# Nanobody substitutions against a DjlA domain protein

The target is a co-chaperone DjlA N-terminal domain-containing protein: MQLSATDALVHVMVMAAVSDKDVTDREMDRFAALISRWPVFENFDIGRLPEVASSCVETVNKAGLDALLDQIAQTLEPRLQETAYAIAVEIATVDLTLNQEELRMLEMIRDAFSIDRLTTAAIETSARIRHRRL

The starting binder is a nanobody: QVQLVESGGGLVQAGGSLRLSCAASGRTFGAGWMGWFRQAPGKEREFVAVVFTSSGTTDYAHSVKGRFTISRDNAKNTVYLQMNSLKPEDTAVYYCAVFQLYKGFQVDLYWGQGTQVTVSS

Structure prediction before any mutation:
């Protein structure tokens, strides 16, 4: 399947949300916020979300998560791979605790993409700082 | 399974208003959105409006923004589309949709049977 850069980013967002835990209201709220506010999505038609999400899920179910990540890595330039990782971190940190499945998913993304380690650490740190509770 | 029943369609003069309703019955466990799509004769189904079920965030197709308003009754799993300043170009079958994401890489998309809206000039 040939993906646009925007659809590839949506695939990352869906993948992060639907791995091995229930999709929560908070995760879907983060979806809405990302799509409505982040510049990479400014031209994404929200009505296509079911189509793109179904494509993502089908790819994972038929070919596996590694195959999806390889396809995304081939689609996205390195600067957009950074954005993709930031999206995954935003979804994974919605409840302020990372379980082992979320940690493994983030590790798989880091392994599939060409992102400097200082950059991935900065993304993770920023998300933790921005989502603190009083 | 989710069943969707639309109502409120009909014939209306240009400039008029209609309110569509979509009642969802059955079990809805996932998070997602509810919304409206439409299909005019000979055209592909197109997005009209959605509301995210938890946050209440809405989004609209450019062609209807400012004229249509989507809303949801929290208690009833019912979504409404208030259509004002109707134009002949709004003539279509209007379909309710429910999109949900679940763990284990599952996506559900449910469609209603549609309700006809006809706007005469």
């Amino acid at each position: 399947m040939q993906l646009s850069a925007t659809d590839a980013l949506v695939h990352v967002m869906v993948m992060a949300a639907v791995s091995d835990k229930d999709v929560t209201d908070r995760e879907m709220d983060r979806f809405a916020a990302l799509i409505s506010r982040w510049p990479v999505f400014e031209n994404f038609d929200i009505g296509r979300l079911p189509e793109v999400a179904s494509s993502c899920v089908e790819t994972v179910n038929k070919a596996g998560l590694d195959a999806l990540l390889d396809q995304i890595a081939q689609t996205l330039e390195p600067r957009l791979q950074e954005t993709a990782y930031a999206i995954a971190v935003e979804i994974a940190t919605v409840d302020l605790t990372l379980n082992q499945e979320e940690l493994r998913m983030l590790e798989m993304i880091r392994d599939a993409f060409s992102i400097d380690r200082l950059t991935t650490a900065a993304i993770e740190t920023s998300a933790r700082i921005r989502h603190r509770r009083l | 399974q989710v069943q969707l029943v639309e109502s409120g369609g009909g014939l209306v003069q240009a400039g008029g208003s209609l309110r569509l309703s979509c009642a969802a019955s059955g079990r809805t466990f996932g998070a997602g959105w509810m919304g409206w799509f439409r299909q005019a004769p000979g055209k592909e189904r197109e997005f009209v409006a959605v509301v995210f079920t938890s946050s209440g965030t809405t989004d609209y197709a450019h062609s209807v923004k400012g004229r249509f308003t989507i809303s949801r009754d929290n208690a009833k799993n019912t979504v409404y589309l208030q259509m004002n300043s109707l134009k002949p170009e709004d003539t279509a079958v209007y379909y309710c949709a429910v999109f949900q994401l679940y763990k284990g890489f599952q996506v559900d998309l449910y469609w209603g049977q549609g309700t006809q809206v006809t706007v005469s000039s």

The site is mostly helical. The target's M28, F31, A32 and I46 offer one nonpolar patch, L49, P50 and A53 another, and M15, V18, V57 and V60 a third. Its D22, D25 and D29 add negative charge.

All structures and outcomes here come from computed predictions, not measurements. Numbering runs sequentially along each chain, not by an antibody scheme. Each mutant is built from and compared with the incumbent, the best design so far.

## V50N+T57V+F99H

The binder's V50 touches target I46, its T57 touches A32, and its F99 covers L49, P50 and A53. With all three replaced, the modelled interface deteriorates sharply. No reliable binding arrangement emerges. Polar side chains at 50 and 99 probably suit these greasy surfaces poorly, though their effects cannot be separated.

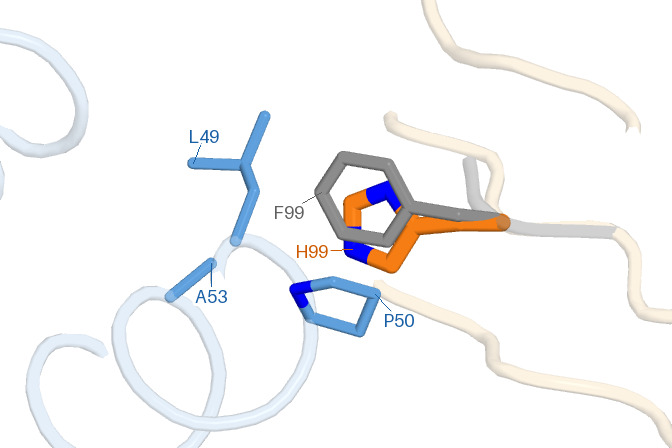
F99H is overlaid on the earlier pose, with the old side chain gray, the new one orange, and target L49, P50 and A53 blue. Only one of the repeated predictions is pictured each time, with dashes for its possible hydrogen bonds; the text follows the consensus of the predictions, so the two can differ.

## F105W

In CDR3, F105 lies among the target's M15, V18, S19, V57 and V60. The calculation favors tryptophan here, and the mutant becomes the incumbent. W105 keeps those neighbors and reaches L65, suggesting that the larger ring fills the hollow better. Binder S54 loses a hydrogen bond to the D25 backbone.

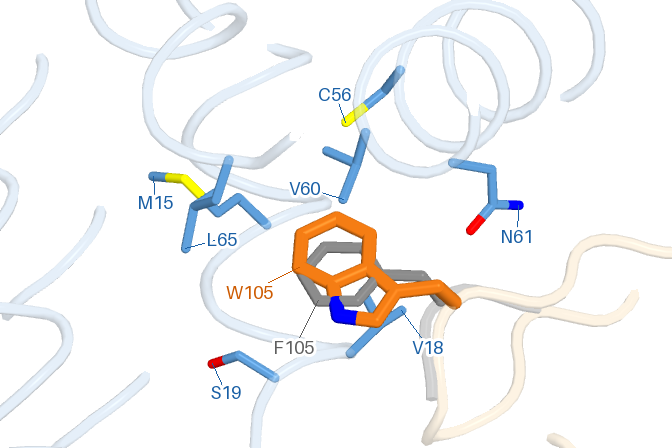
F105W is shown with target M15, V18, V60 and L65.

## S54G

S54, in CDR2, rests against target D25 and hydrogen-bonds to D29. With glycine, the modelled interface improves, so S54G is carried forward. G54 hardly meets either aspartate, but binder T53 now hydrogen-bonds to D25, and S55 adds a bond to D29. Glycine's flexibility may let the loop position these neighbors better.

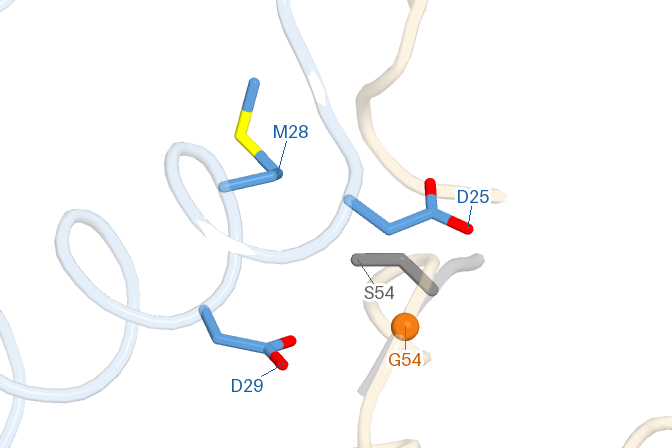
S54G is shown with target D25, M28 and D29.

## W33F+G54S+W105L

Binder W33 touches target P50, G54 skims the aspartates, and W105 occupies the hollow. This combination is strongly disfavored by the calculation. F33 adds L49 and S54 regains its bond to D29, but L105 retains only V18 and V60. Binder T53 and G104 lose their hydrogen bonds. An underfilled hollow is one plausible cause, alongside the reversal of S54G.

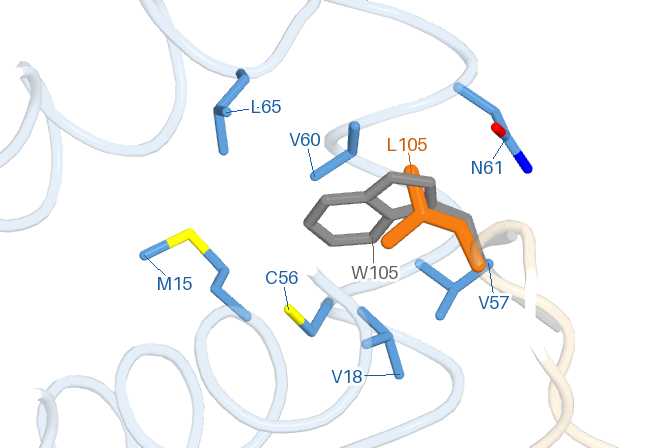
W105L is shown with target M15, V18, V57, V60 and L65.

## G54P+D59Y+L101N

G54 sits near target D25 and D29, D59 touches I46, and L101 nestles among V18, V23, M28 and F31. The modelled interface deteriorates greatly, leaving no trustworthy pose. Asparagine would put a polar amide in a nonpolar pocket, while proline could constrain CDR2; either may contribute.

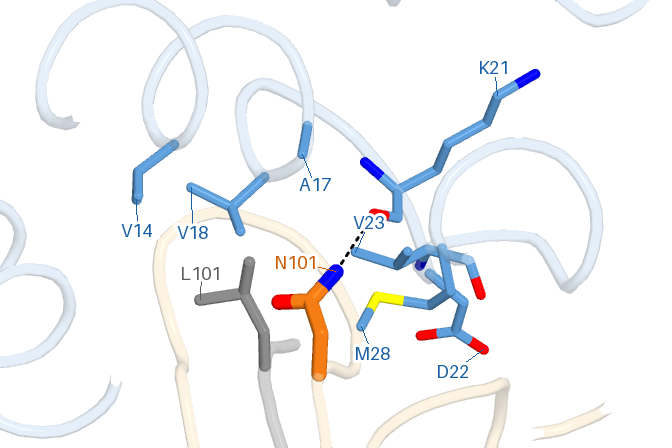
L101N is shown with target V18, V23 and M28.

## F99S+L101K+Y102R

F99 covers the target's P50 patch, L101 fills the pocket beside M28, and Y102 grazes V18 and V23. The calculation heavily disfavors the mutant and cannot place it with confidence. Trading two hydrophobic anchors for a hydroxyl and a charge is the likely problem.

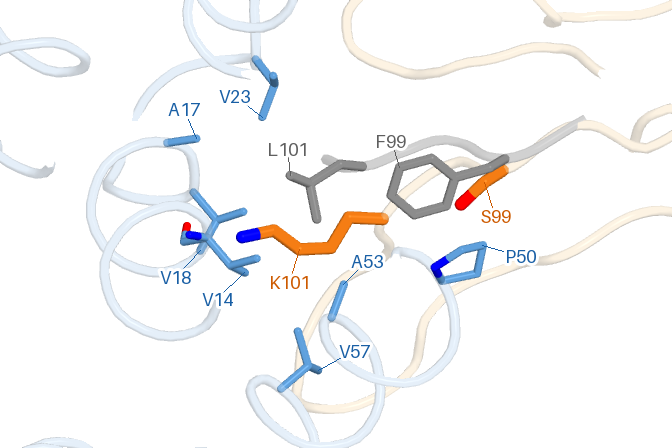
L101K and F99S are overlaid on the earlier pose near target V18, V23, P50 and A53.

## F52K

The ring of F52 bridges target M28, A32 and I46. Lysine alone makes the modelled interface deteriorate steeply. K52 keeps only A32, and binder T53 and S55 lose hydrogen bonds, although W33 picks up M28, I46 and L49. A flexible, charged chain apparently cannot replace the broad ring.

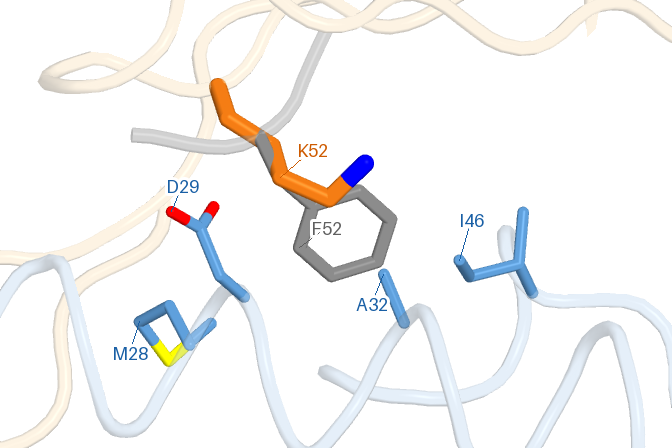
F52K is shown with target M28, D29, A32 and I46.

## L109A

Binder L109 leans on target P50. Alanine is disfavored by the calculation. It scarcely reaches the proline, so even this small hydrophobic contact seems to matter.

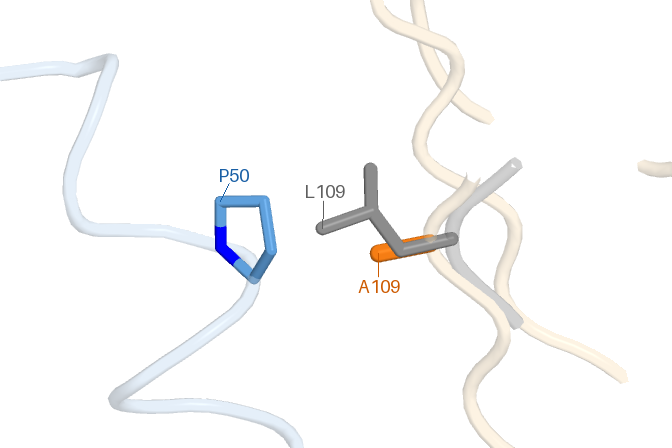
L109A is shown with target P50.

## G104W

G104 forms a backbone-to-backbone hydrogen bond with target V18. With tryptophan, the modelled interface deteriorates. The bond disappears and W104 finds no lasting contact. The loop probably needs glycine's small size or backbone freedom to approach V18.

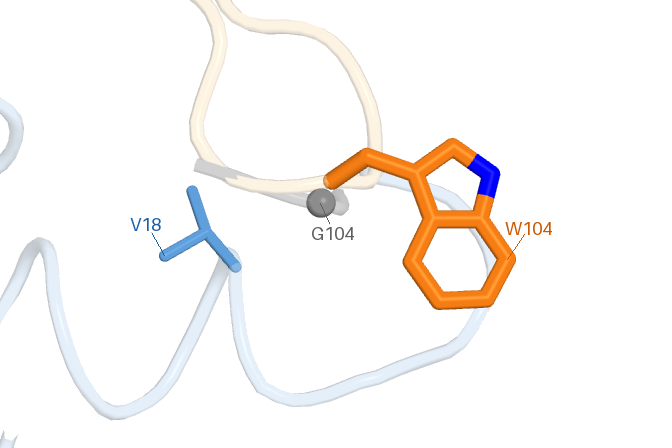
G104W is shown with target V18.

## V50L+F99V+V107H

V50 touches target I46, F99 spans L49, P50 and A53, and V107 meets A53, S54 and V57. The calculation disfavors this mutant by a wide margin. L50 keeps I46 and H107 hydrogen-bonds to target S54, but V99 retains only P50. Binder F52 also loses M28, and L101 loses F31. Reduced nonpolar coverage may outweigh the new bond.

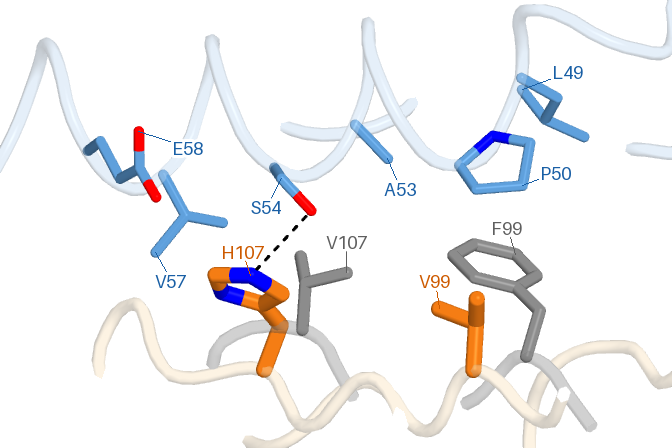
V107H and F99V are shown with target L49, P50, A53, S54 and V57.

## A31Y

A31, in CDR1, touches target V23 and M28. The modelled interface deteriorates on this substitution. Y31 reaches F31 and keeps M28, but binder F52 trades M28 for I35, and T53 and S55 lose hydrogen bonds. The bulky ring seems to displace CDR2.

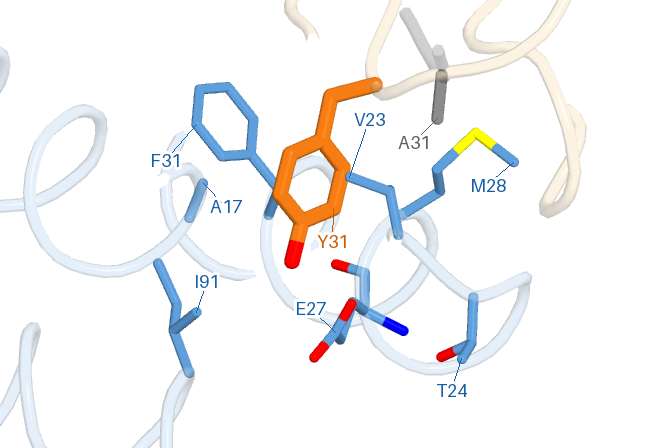
A31Y is shown with target V23, M28 and F31.

## F52W+S55R+V107L

F52 bridges target M28, A32 and I46, S55 hydrogen-bonds to D29, and V107 lies along A53, S54 and V57. The modelled interface is about as good as before, and the incumbent stays. W52 adds F31, I35 and L49, R55 forms a salt bridge with D29, and L107 keeps the same partners. Binder L101 loses M28, which may offset the gains.

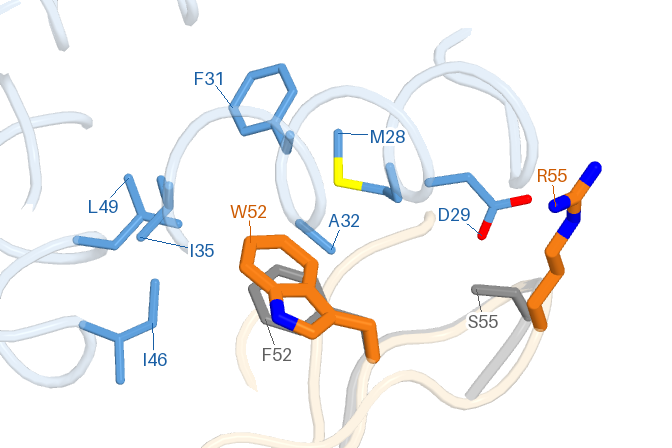
F52W and S55R are shown with target M28, D29, F31, I35 and L49.

## S55D+L101A+K103Y

S55 bonds to target D29, L101 fills its pocket, and K103 lies against K21 and D22. Together the substitutions are strongly disfavored, with no dependable pose. Aspartate may repel D29, alanine would leave the pocket largely empty, and tyrosine removes a positive charge beside D22.

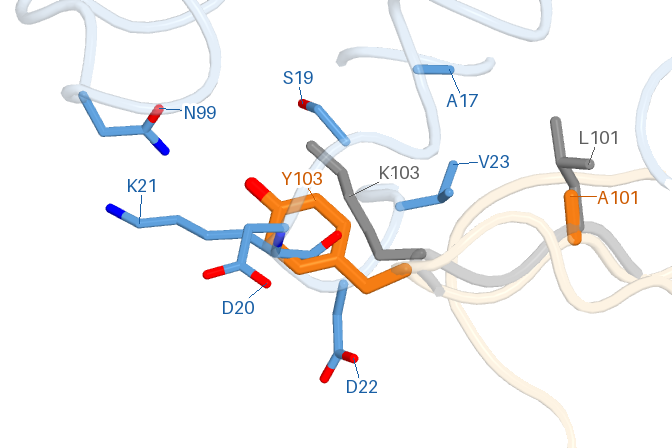
K103Y and L101A are overlaid on the earlier pose near target K21, D22 and V23.

## G32T+Y102M+K103I

G32 brushes target M28, Y102 brushes V18 and V23, and K103 contacts K21 and D22. A large deterioration of the modelled interface follows. T32 and M102 remain marginal, I103 exchanges D22 for V23, and binder G104 loses its bond to V18. Removing the charge may unsettle CDR3, but that effect is not isolated.

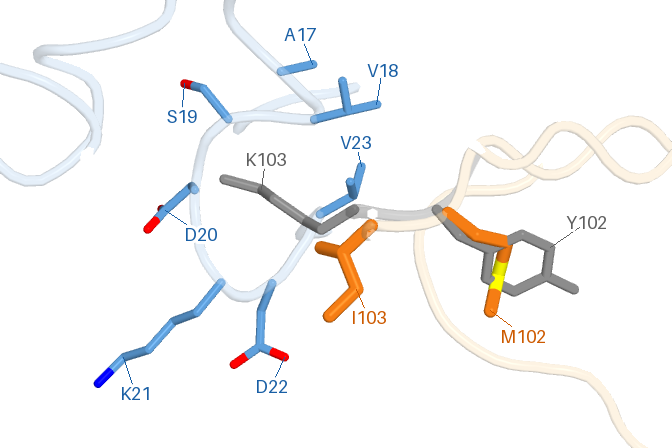
K103I and Y102M are shown with target V18, K21, D22 and V23.

## Y102R+K103R+Q106R

Y102 and K103 face the target stretch from V18 to V23, while Q106 just reaches V57. This mutant is favored by the calculation and becomes the incumbent. R103 forms a salt bridge with D22, which K103 made in the starting design but had since lost. R102 and R106 stay peripheral. The bridge or the added positive charge could explain the gain, so no single arginine earns the credit.

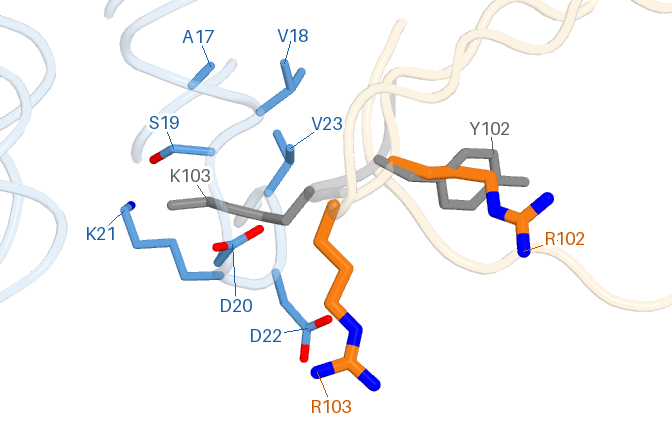
K103R and Y102R are shown with target V18, K21, D22 and V23.

## F52G

F52 still spans target M28, A32 and I46. With glycine, the modelled interface deteriorates drastically. G52 has no persistent contact, binder W33 shifts from P50 to M28 and F31, and V50 loses I46. As with lysine, the missing ring seems to disorganize its neighbors.

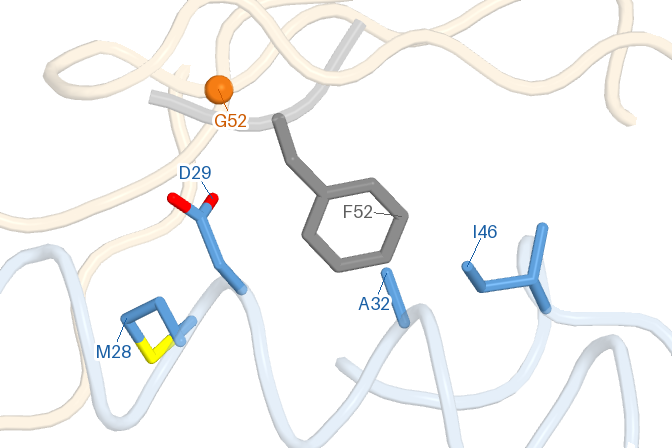
F52G is shown with target M28, A32 and I46.

## L109F

L109 rests on target P50. Phenylalanine leaves the modelled interface essentially unchanged and is not kept. F109 touches the same proline, suggesting that reaching it suffices and extra bulk adds little.

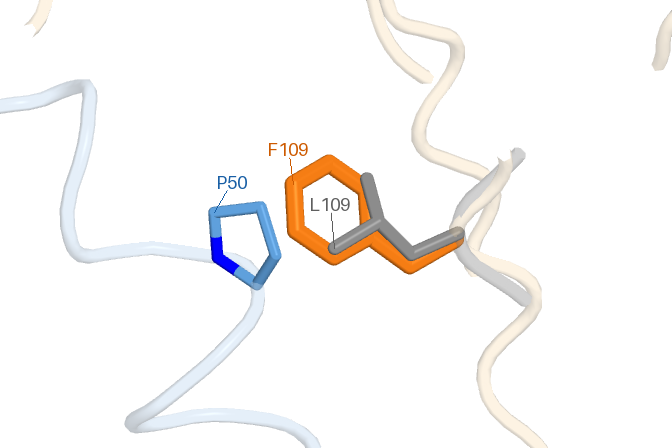
L109F is shown with target P50.

## F29Y+G56N+L109F

Binder F29 and G56 make no sustained target contact, while L109 touches P50. The calculation is largely indifferent, so the incumbent remains. Y29 and N56 stay clear of the target and F109 again meets P50, consistent with the neutral result.

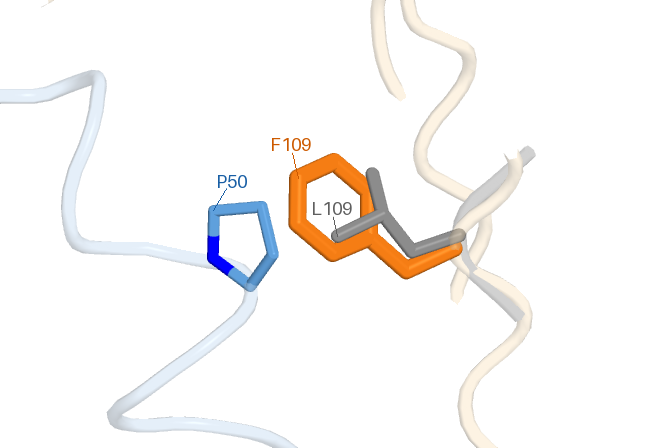
L109F in this triple mutant is shown with target P50.

## The resulting design

The best design carries S54G+Y102R+K103R+F105W+Q106R: QVQLVESGGGLVQAGGSLRLSCAASGRTFGAGWMGWFRQAPGKEREFVAVVFTGSGTTDYAHSVKGRFTISRDNAKNTVYLQMNSLKPEDTAVYYCAVFQLRRGWRVDLYWGQGTQVTVSS

Its interface is confidently predicted and strongly favored over the starting one.

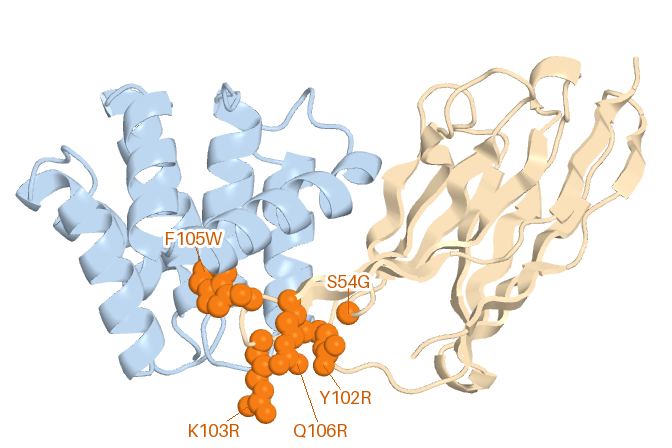
The final complex shows the target in pale blue, the binder in pale orange, and side chains differing from the start as orange spheres.

## What the target asks of a binder

The predictions favor a broad hydrophobic face. Binder position 52 needs an aromatic ring over target M28, A32 and I46. Tryptophan suits 105, in the hollow running from M15 to L65. F99 over the P50 patch and L101 beside V18 and M28 also appear important, although they were changed only in combinations. At 109, leucine or phenylalanine reaches P50.

Around this core, the calculation favors small residues where the loops approach the target: alanine at 31, and glycine at 54 and 104. Polar groups fit the acidic rim, with binder T53 at D25, S55 at D29 and R103 at D22.

The predictions argue against shrinking the hydrophobic anchors or making them polar, and against large rings at 31 or 104. Added contacts are not enough if they come at the cost of those their neighbors already make.